# Tuning a minibinder against a DUF72 protein

The target was a DUF72 domain-containing protein from Lichenicola cladoniae, or possibly one domain of it. The site combined several strands with neighbouring helices and loops, offering backbone hydrogen bonds, greasy patches and charged side chains.

Target sequence: MNDRTSARGMIGLPRIGVAGWSLRRDLADRFGTGASQLARYATRFNCVEINSSFYQLHRPATYARWAEAVPDTFRFAVKMPRSITHSEAADAVLRGTRFARVAADPAPVPVAADTGGWDGLSYHRLHGNPRMYYSGYGAERLERLATRLCPASDCWIIFDNTALGEAIPDALWLSGRLSK

Starting minibinder, 68 residues: MELKFASDPNTKDLIIVIAPGDNKKEALKFAAKLAKAFKKEAKKKKDVDIIAVAKPPTFKEAKKLLKR

Predicted structure:
Amino acid sequence: MNDRTSARGMIGLPRIGVAGWSLRRDLADRFGTGASQLARYATRFNCVEINSSFYQLHRPATYARWAEAVPDTFRFAVKMPRSITHSEAADAVLRGTRFARVAADPAPVPVAADTGGWDGLSYHRLHGNPRMYYSGYGAERLERLATRLCPASDCWIIFDNTALGEAIPDALWLSGRLSK
Amino acid sequence: MELKFASDPNTKDLIIVIAPGDNKKEALKFAAKLAKAFKKEAKKKKDVDIIAVAKPPTFKEAKKLLKR
């Protein structure tokens, strides 16, 4: 039976989103209506990386409100504050937990371009090219990236070239390209 | 409930991912509680760098962060 489960997408299709949900004004009409920026974002994307917690943690009520603003199929990735990732307390709590290794583009070394670690998750961060965090990729670079998609059943592709608002156009292009 | 984790050795970020089938409201509330617990423990250690950029770094800054 094909209903909401099949509408969530096919096994093997990646989740494509960006870091944060700030919509450039000139792109806002590419999104449906909603009570909040996040609700509008969720009309076109099915995942997001929350990066706003880098400085300080949000209260649980804030996260709960965000969860309620989006469809049940929408998923979040939460970037933990940097203080946590360098803490011995974090090491003690996370010991024995399996970690996927993030694949980066551009990659600082060739192996960094591929996913690794635990194979239950593939997580790609696309930083923009040629100027990391700033540049849009453009269709030609995105076409090449699309041919290198990971086969993992839980695959995430996150654009964080957000400094000049280029992540949204890139993510929209790739989503359209992969959904056909 | 089973959270998935991703580690980014280039930025040293830890990312907690809501797994398929999880109740996203409860998973996000758990991630927030976990982060709060880690922040409390980190204050005891003085070994953490909490300085974070308010916006994406410049190209030069990004290269420095990745070199580590």
């Amino acid at each position: 039976m094909n209903d909401r489960t099949s509408a969530r997408g096919m096994i093997g299709l990646p989740r494509i989103g960006v870091a944060g949900w700030s919509l450039r004004r000139d792109l806002a009409d590419r999104f449906g209506t909603g009570a909040s920026q996040l609700a509008r974002y969720a009309t076109r994307f099915n995942c997001v990386e929350i990066n706003s917690s880098f400085y300080q943690l949000h209260r649980p009520a804030t996260y709960a409100r965000w969860a309620e603003a989006v469809p049940d199929t929408f998923r979040f990735a939460v970037k933990m504050p940097r203080s946590i990732t360098h803490s011995e307390a974090a090491d003690a709590v996370l010991r024995g937990t399996r970690f996927a290794r993030v694949a980066a583009d551009p990659a600082p070394v060739p192996v960094a371009a591929d996913t690794g670690g635990w194979d239950g998750l593939s997580y790609h961060r696309l930083h923009g090219n040629p100027r990391m965090y700033y540049s849009g990729y453009g269709a030609e670079r995105l076409e090449r990236l699309a041919t290198r998609l990971c086969p993992a059943s839980d695959c995430w592709i996150i654009f964080d070239n957000t400094a000049l608002g280029e992540a949204i156009p890139d993510a929209l292009w790739l989503s359209g390209r992969l959904s056909k | 409930m089973e959270l998935k984790f991703a580690s980014d050795p280039n930025t040293k970020d830890l990312i907690i991912v809501i797994a398929p089938g999880d109740n996203k409201k409860e998973a996000l509330k758990f991630a927030a509680k976990l982060a709060k617990a880690f922040k409390k423990e980190a204050k005891k250690k003085k070994d953490v760098d909490i300085i974070a950029v308010a916006k994406p770094p410049t190209f030069k800054e990004a290269k420095k962060l990745l070199k580590r």

Two binder strands paired with the target's backbone, one at A100 and V102, the other at V78 and M80, while the binder's first helix lay against the target's Y63 and A67. All structures and binding effects here came from computation, not experiment. Every change was made to the binder, starting from the running best.

## Design 1: V53M

V53, in the binder's second helix, had no steady target contact. V53M was expected to strengthen the complex greatly, and it became the running best.

Methionine made no steady contact either. Elsewhere, binder I15 picked up target A77 and binder K24 lost its salt bridge to target D72, but the contacts did not explain so large a gain.

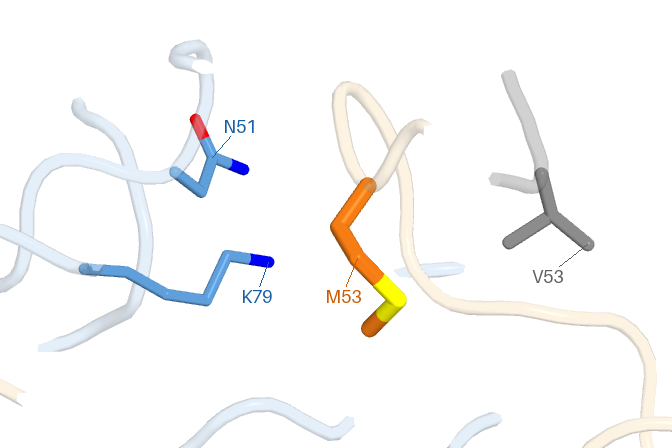
V53M near target N51 and K79, with the old binder laid onto the new pose, the old side chain gray, the new one orange and target residues blue. These views use one predicted model apiece and draw its polar contacts as dashes; only those that persist from model to model count as bonds in the text.

## Design 2: K36I

K36, in the first helix, had no lasting hold on the target. With K36I swapped in, predicted binding stayed about level, so lysine remained.

Isoleucine reached target L57, but this extra greasy contact apparently added little.

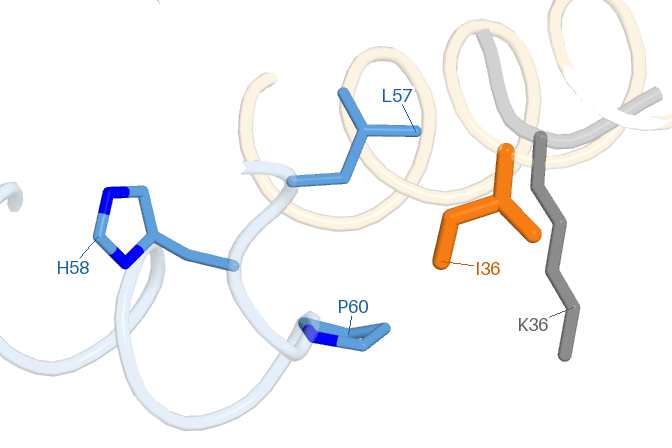
K36I with target L57, H58 and P60.

## Design 3: N10F/D49E/L66W

Loop residue N10 rested on target P108, while D49 and L66 had no steady partners. Predicted affinity dropped sharply, and the set was discarded.

F10 still met P108, E49 found no partner, and W66 only grazed target R101 and V109. Binder F5 lost a backbone hydrogen bond to target R98. The added aromatic bulk seemed to buy little, though no single change could be blamed.

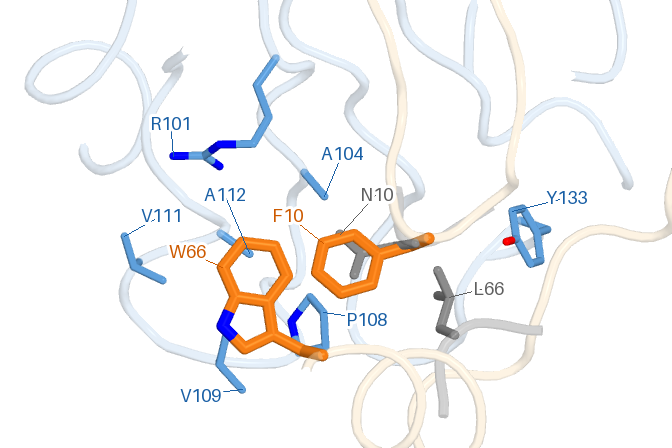
N10F/L66W with target R101, P108 and V109 among the residues drawn.

## Design 4: F30N/P57K

Neither F30, in the first helix, nor P57, in a loop, held the target steadily. The variant's modelled affinity appeared lower than that of the running best, which stood.

Binder K57 reached target R98, bringing two positive side chains together, while N30 stayed off the target. Charge repulsion or poorer packing within the binder might have been responsible.

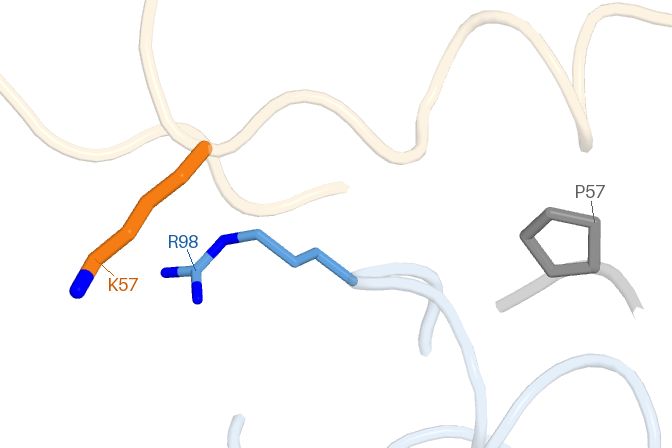
P57K beside target R98, with the old binder laid onto the new pose.

## Design 5: E41I

E41, in the first helix, made no consistent target contact. E41I was expected to weaken the complex greatly and was dropped.

Isoleucine found no partner either. Binder I15 lost target R125 and binder A31 lost target V78, but these indirect shifts offered no clear explanation.

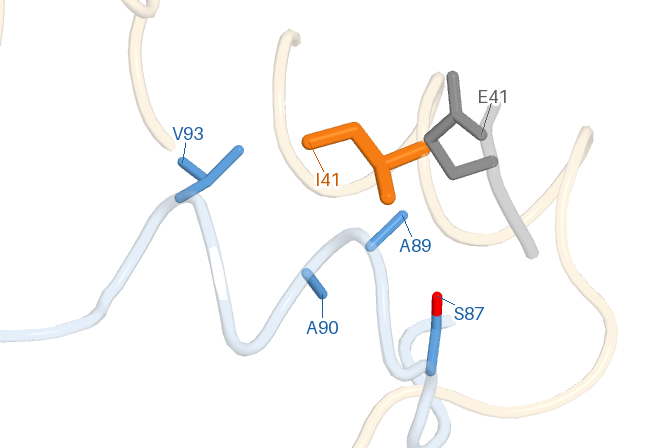
E41I with target S87, A89, A90 and V93.

## Design 6: A19N/K25M/L28I/A52L

A19's backbone hydrogen-bonded to target R75. K25 touched target A64 and formed a salt bridge with E68, L28 lay on target Y63 and F76, and A52 had no steady contact. Swapping in all four gave a weaker predicted binder, so none was kept.

The pose moved. N19 only brushed R75, and M25 kept A64 but could not pair with E68. I28 retained its partners and L52 reached target I84. The lost polar links plausibly outweighed the added packing.

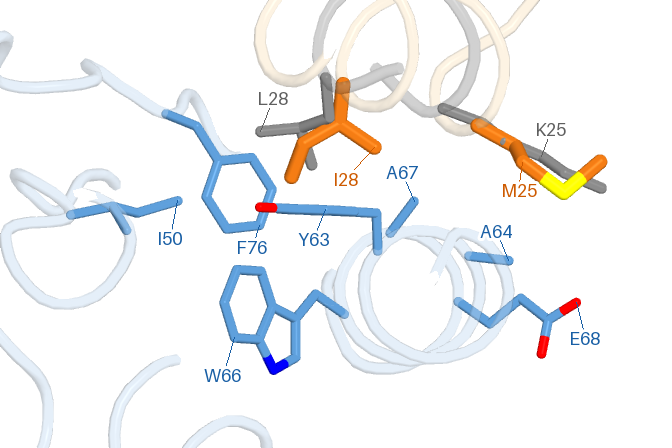
L28I/K25M with target Y63, A64, E68 and F76 among the residues drawn.

## Design 7: A6L/S7Y/N10V/F59M

In the first strand, A6 sat against target Y123 and S7 paired with the backbone of target A100 and V102. N10 touched target P108, and F59 had no steady partner. Computed affinity fell steeply, and the running best held.

The complex could not be placed with confidence, so its contacts were unreadable. One guess was that two larger neighbours crowded the paired strand.

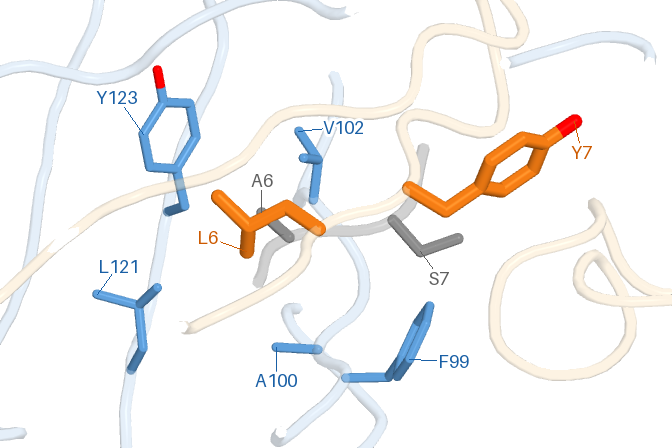
A6L/S7Y with target F99, A100, V102, L121 and Y123.

## Design 8: D13E/K29I

D13, in the second strand, touched target K79 and formed a salt bridge with R125. K29 skimmed target P60 and A64. Predicted affinity came out above that of the running best, and both changes were carried forward.

E13 bridged to both K79 and R125 and met target F54, while I29 settled on A64. Glutamate's longer reach may have suited this positive patch, although the two changes were never separated.

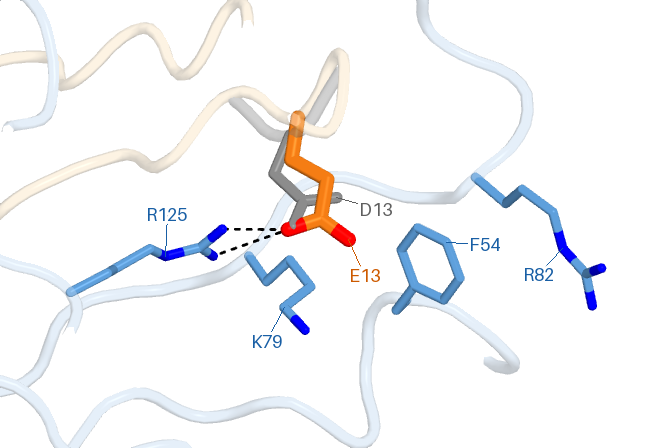
D13E with target F54, K79, R82 and R125.

## Design 9: L3E/I18P/L28V

L3 grazed target R98. I18 lay on target R75 and F76, pairing with the latter's backbone, and L28 touched target I50, Y63, A67 and F76. The trio was expected to weaken the complex severely and was set aside.

E3 still only grazed R98. P18 added target W156 but lost the backbone bond, consistent with proline having no amide hydrogen to donate. The shorter V28 lost I50 and A67. Either loss could have contributed.

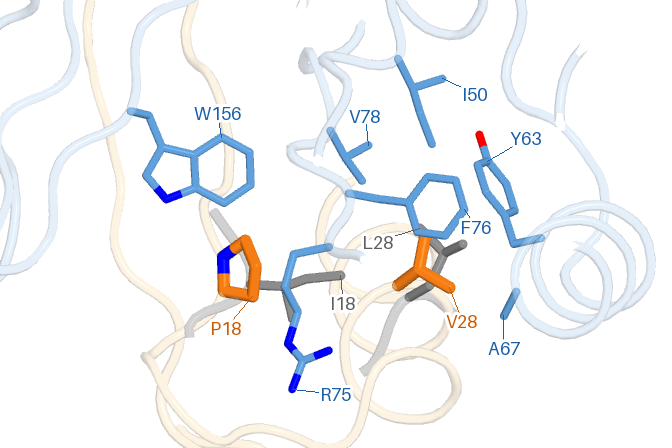
L28V/I18P with target I50, Y63, A67, R75, F76, V78 and W156.

## Design 10: S7V/I15F/I16F/A54M

Besides its backbone pairing, S7 hydrogen-bonded to target H86. I15 touched target A77, Y123 and R125, I16 paired with target V78 and touched M80, and A54 skimmed target G96 and T97. With these swaps the binder ended up stronger in the prediction and became the running best.

V7 and F16 preserved the backbone pairing. V7 traded H86 for target L94 and F99, M54 also reached F99, and F15 spread across target E49, K79, V102, Y123 and R125. Broader packing probably offset the polar links that binder D8 and T11 lost to R125, with the credit belonging to the set.

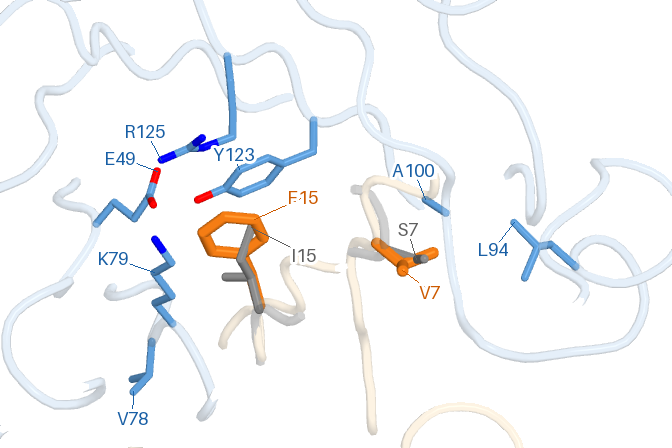
I15F/S7V with target E49, K79, L94, Y123 and R125 among the residues drawn.

## Design 11: E2K/K24I/K39V

E2 formed a salt bridge with target R98. K24 lay along target A67, V70, D72 and F76, hydrogen-bonding to A67's backbone, and K39 touched target L57. Predicted affinity went up, and all three joined the running best.

K2 gave up the salt bridge, I24 kept A67, D72 and F76, and V39 added target P81. Hydrophobic side chains may have suited these largely greasy spots better than lysine, though none was tested alone.

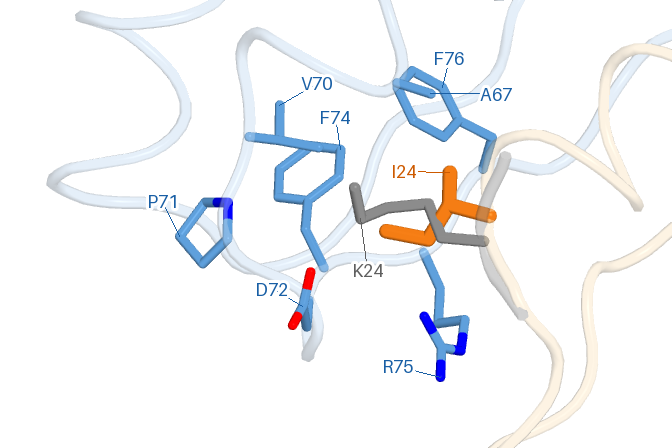
K24I with target A67, V70, D72 and F76 among the residues drawn.

## Design 12: T11R/A19P

T11 no longer had a steady contact, while A19's backbone bonded to target R75. The pair's modelled affinity seemed lower than that of the running best, and it was not adopted.

R11 reached target H127 and P19 kept the R75 bond. Binder L34 lost target M80, but the contacts gave no clear cause.

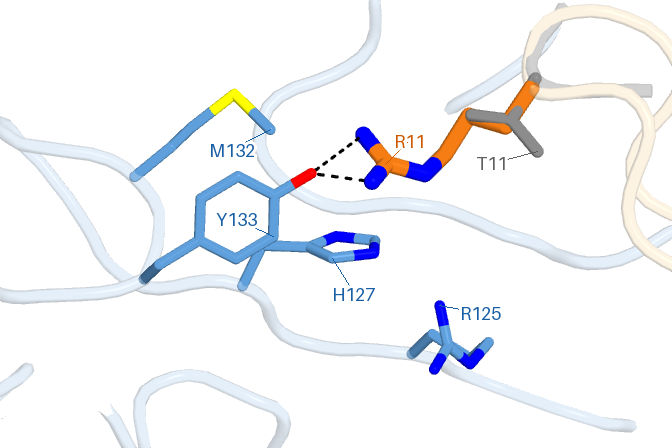
T11R with target R125, H127, M132 and Y133.

## Design 13: L3I/K25Y/A31N/V39F

L3 brushed target R98, and K25 lay on target A64 and A67 while bridging to E68. A31 touched target V78, and V39 touched target L57 and P81. These changes were expected to weaken the complex greatly, and none was retained.

The binder shifted. I3 made a backbone bond to R98, but Y25 moved to target P60, and N31 and F39 lost their hold. As in design 6, a changed pose accompanied the loss of K25, hinting that it positioned the helix.

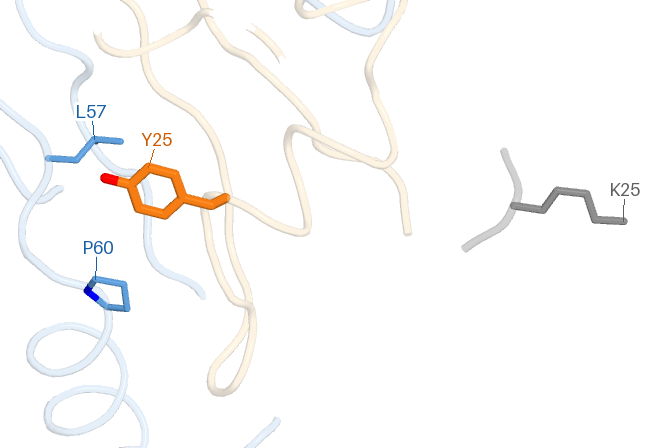
K25Y near target L57 and P60, with the old binder laid onto the new pose.

## Design 14: A19P

This time A19, the loop residue bonded to target R75, changed alone. Swapping in proline left a weaker predicted binder, so alanine stayed.

The R75 bond survived, but binder I24, A31 and L34 lost target D72, V78 and M80, respectively. A stiffer loop may have unsettled the following helix, which could also account for design 12.

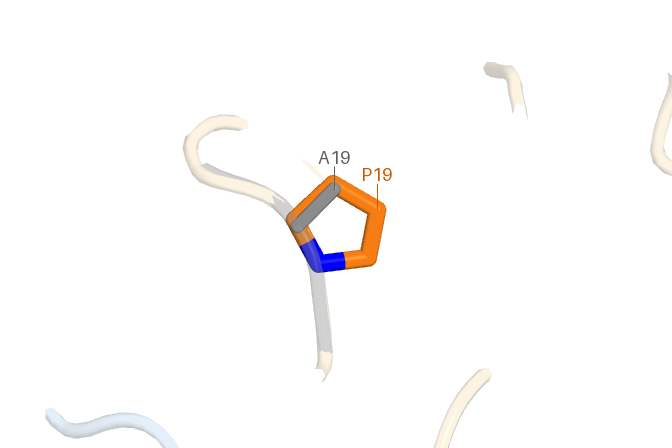
A19P, with no target residue close enough to be drawn.

## Design 15: P9N

P9, in the loop between the strands, touched target A89 and R101. Computed affinity was essentially flat, and proline was retained.

N9 kept R101 and let go of A89, suggesting that the latter contact mattered little.

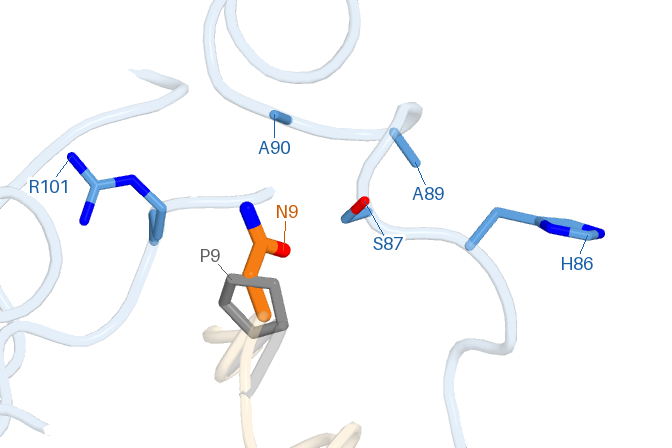
P9N with target H86, S87, A89, A90 and R101.

## Design 16: K25I

K25 lay against target A64 and A67 and formed the salt bridge with E68. Predicted affinity came out far below that of the running best, so lysine stayed.

The pose shifted, putting I25 on target H58 and P60, and binder V17 lost target L121 and Y123. Methionine, tyrosine and now isoleucine had each accompanied a displaced binder. This lone change best supported the inference that the salt bridge held it in register.

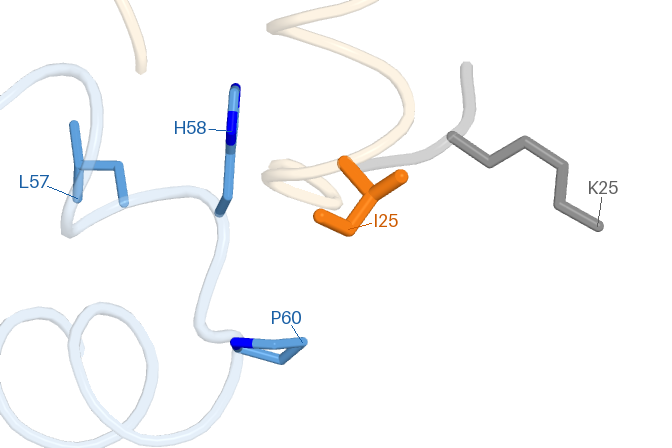
K25I near target L57, H58 and P60, with the old binder laid onto the new pose.

## Design 17: A31W

A31, in the first helix, touched target V78. A31W was expected to leave the complex about as strong as before and was not carried forward.

Tryptophan kept V78 and added target M80, while binder L34 lost M80. There seemed to be room for the ring, but it may simply have taken over a neighbour's contact.

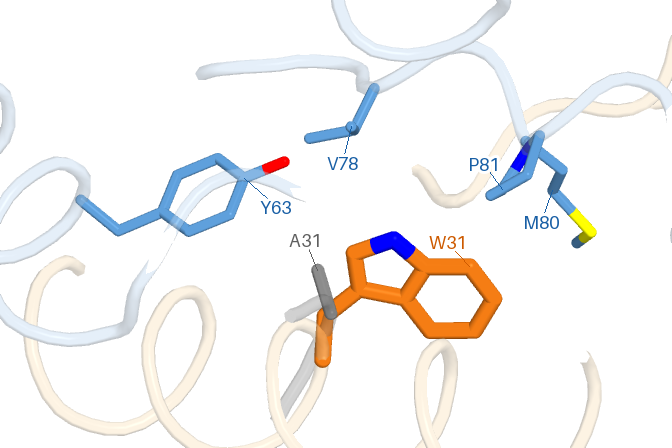
A31W with target Y63, V78, M80 and P81.

## What the target wants

The overall best was design 11, carrying E2K/S7V/D13E/I15F/I16F/K24I/K29I/K39V/V53M/A54M. It had a confidently modelled interface and was predicted to bind far better than the start.

Final sequence: MKLKFAVDPNTKELFFVIAPGDNIKEALIFAAKLAKAFVKEAKKKKDVDIIAMMKPPTFKEAKKLLKR

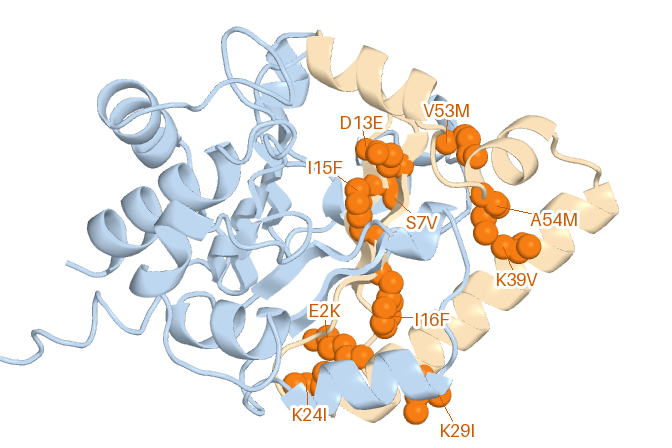
The final complex, with the target pale blue, the binder pale orange and side chains that differ from the start as orange spheres.

The predictions favored intact backbone pairing: binder positions 5 and 7 with the target's R98 to V102 stretch, and 14, 16 and 18 with target M80, V78 and F76. Along those strands they favored small A6 and hydrophobic V7, F15, F16 and V17. Binder I24, L28 and V39 supplied greasy contacts from the first helix. Most of these preferences rested on grouped changes or retained contacts, while M53 helped on its own for unclear reasons.

They also favored well-placed charges: binder K25 against target E68 above all, E13 against target K79 and R125, and the untested K4 against target D154. Binder positions 9, 31 and 36 tolerated single changes without benefit.

The predictions argued against replacing K25 with an uncharged residue, putting proline at 19 or making E41 isoleucine. More tentatively, they disfavored proline at 18, shrinking L28, and adding bulk at 6 and 7 together.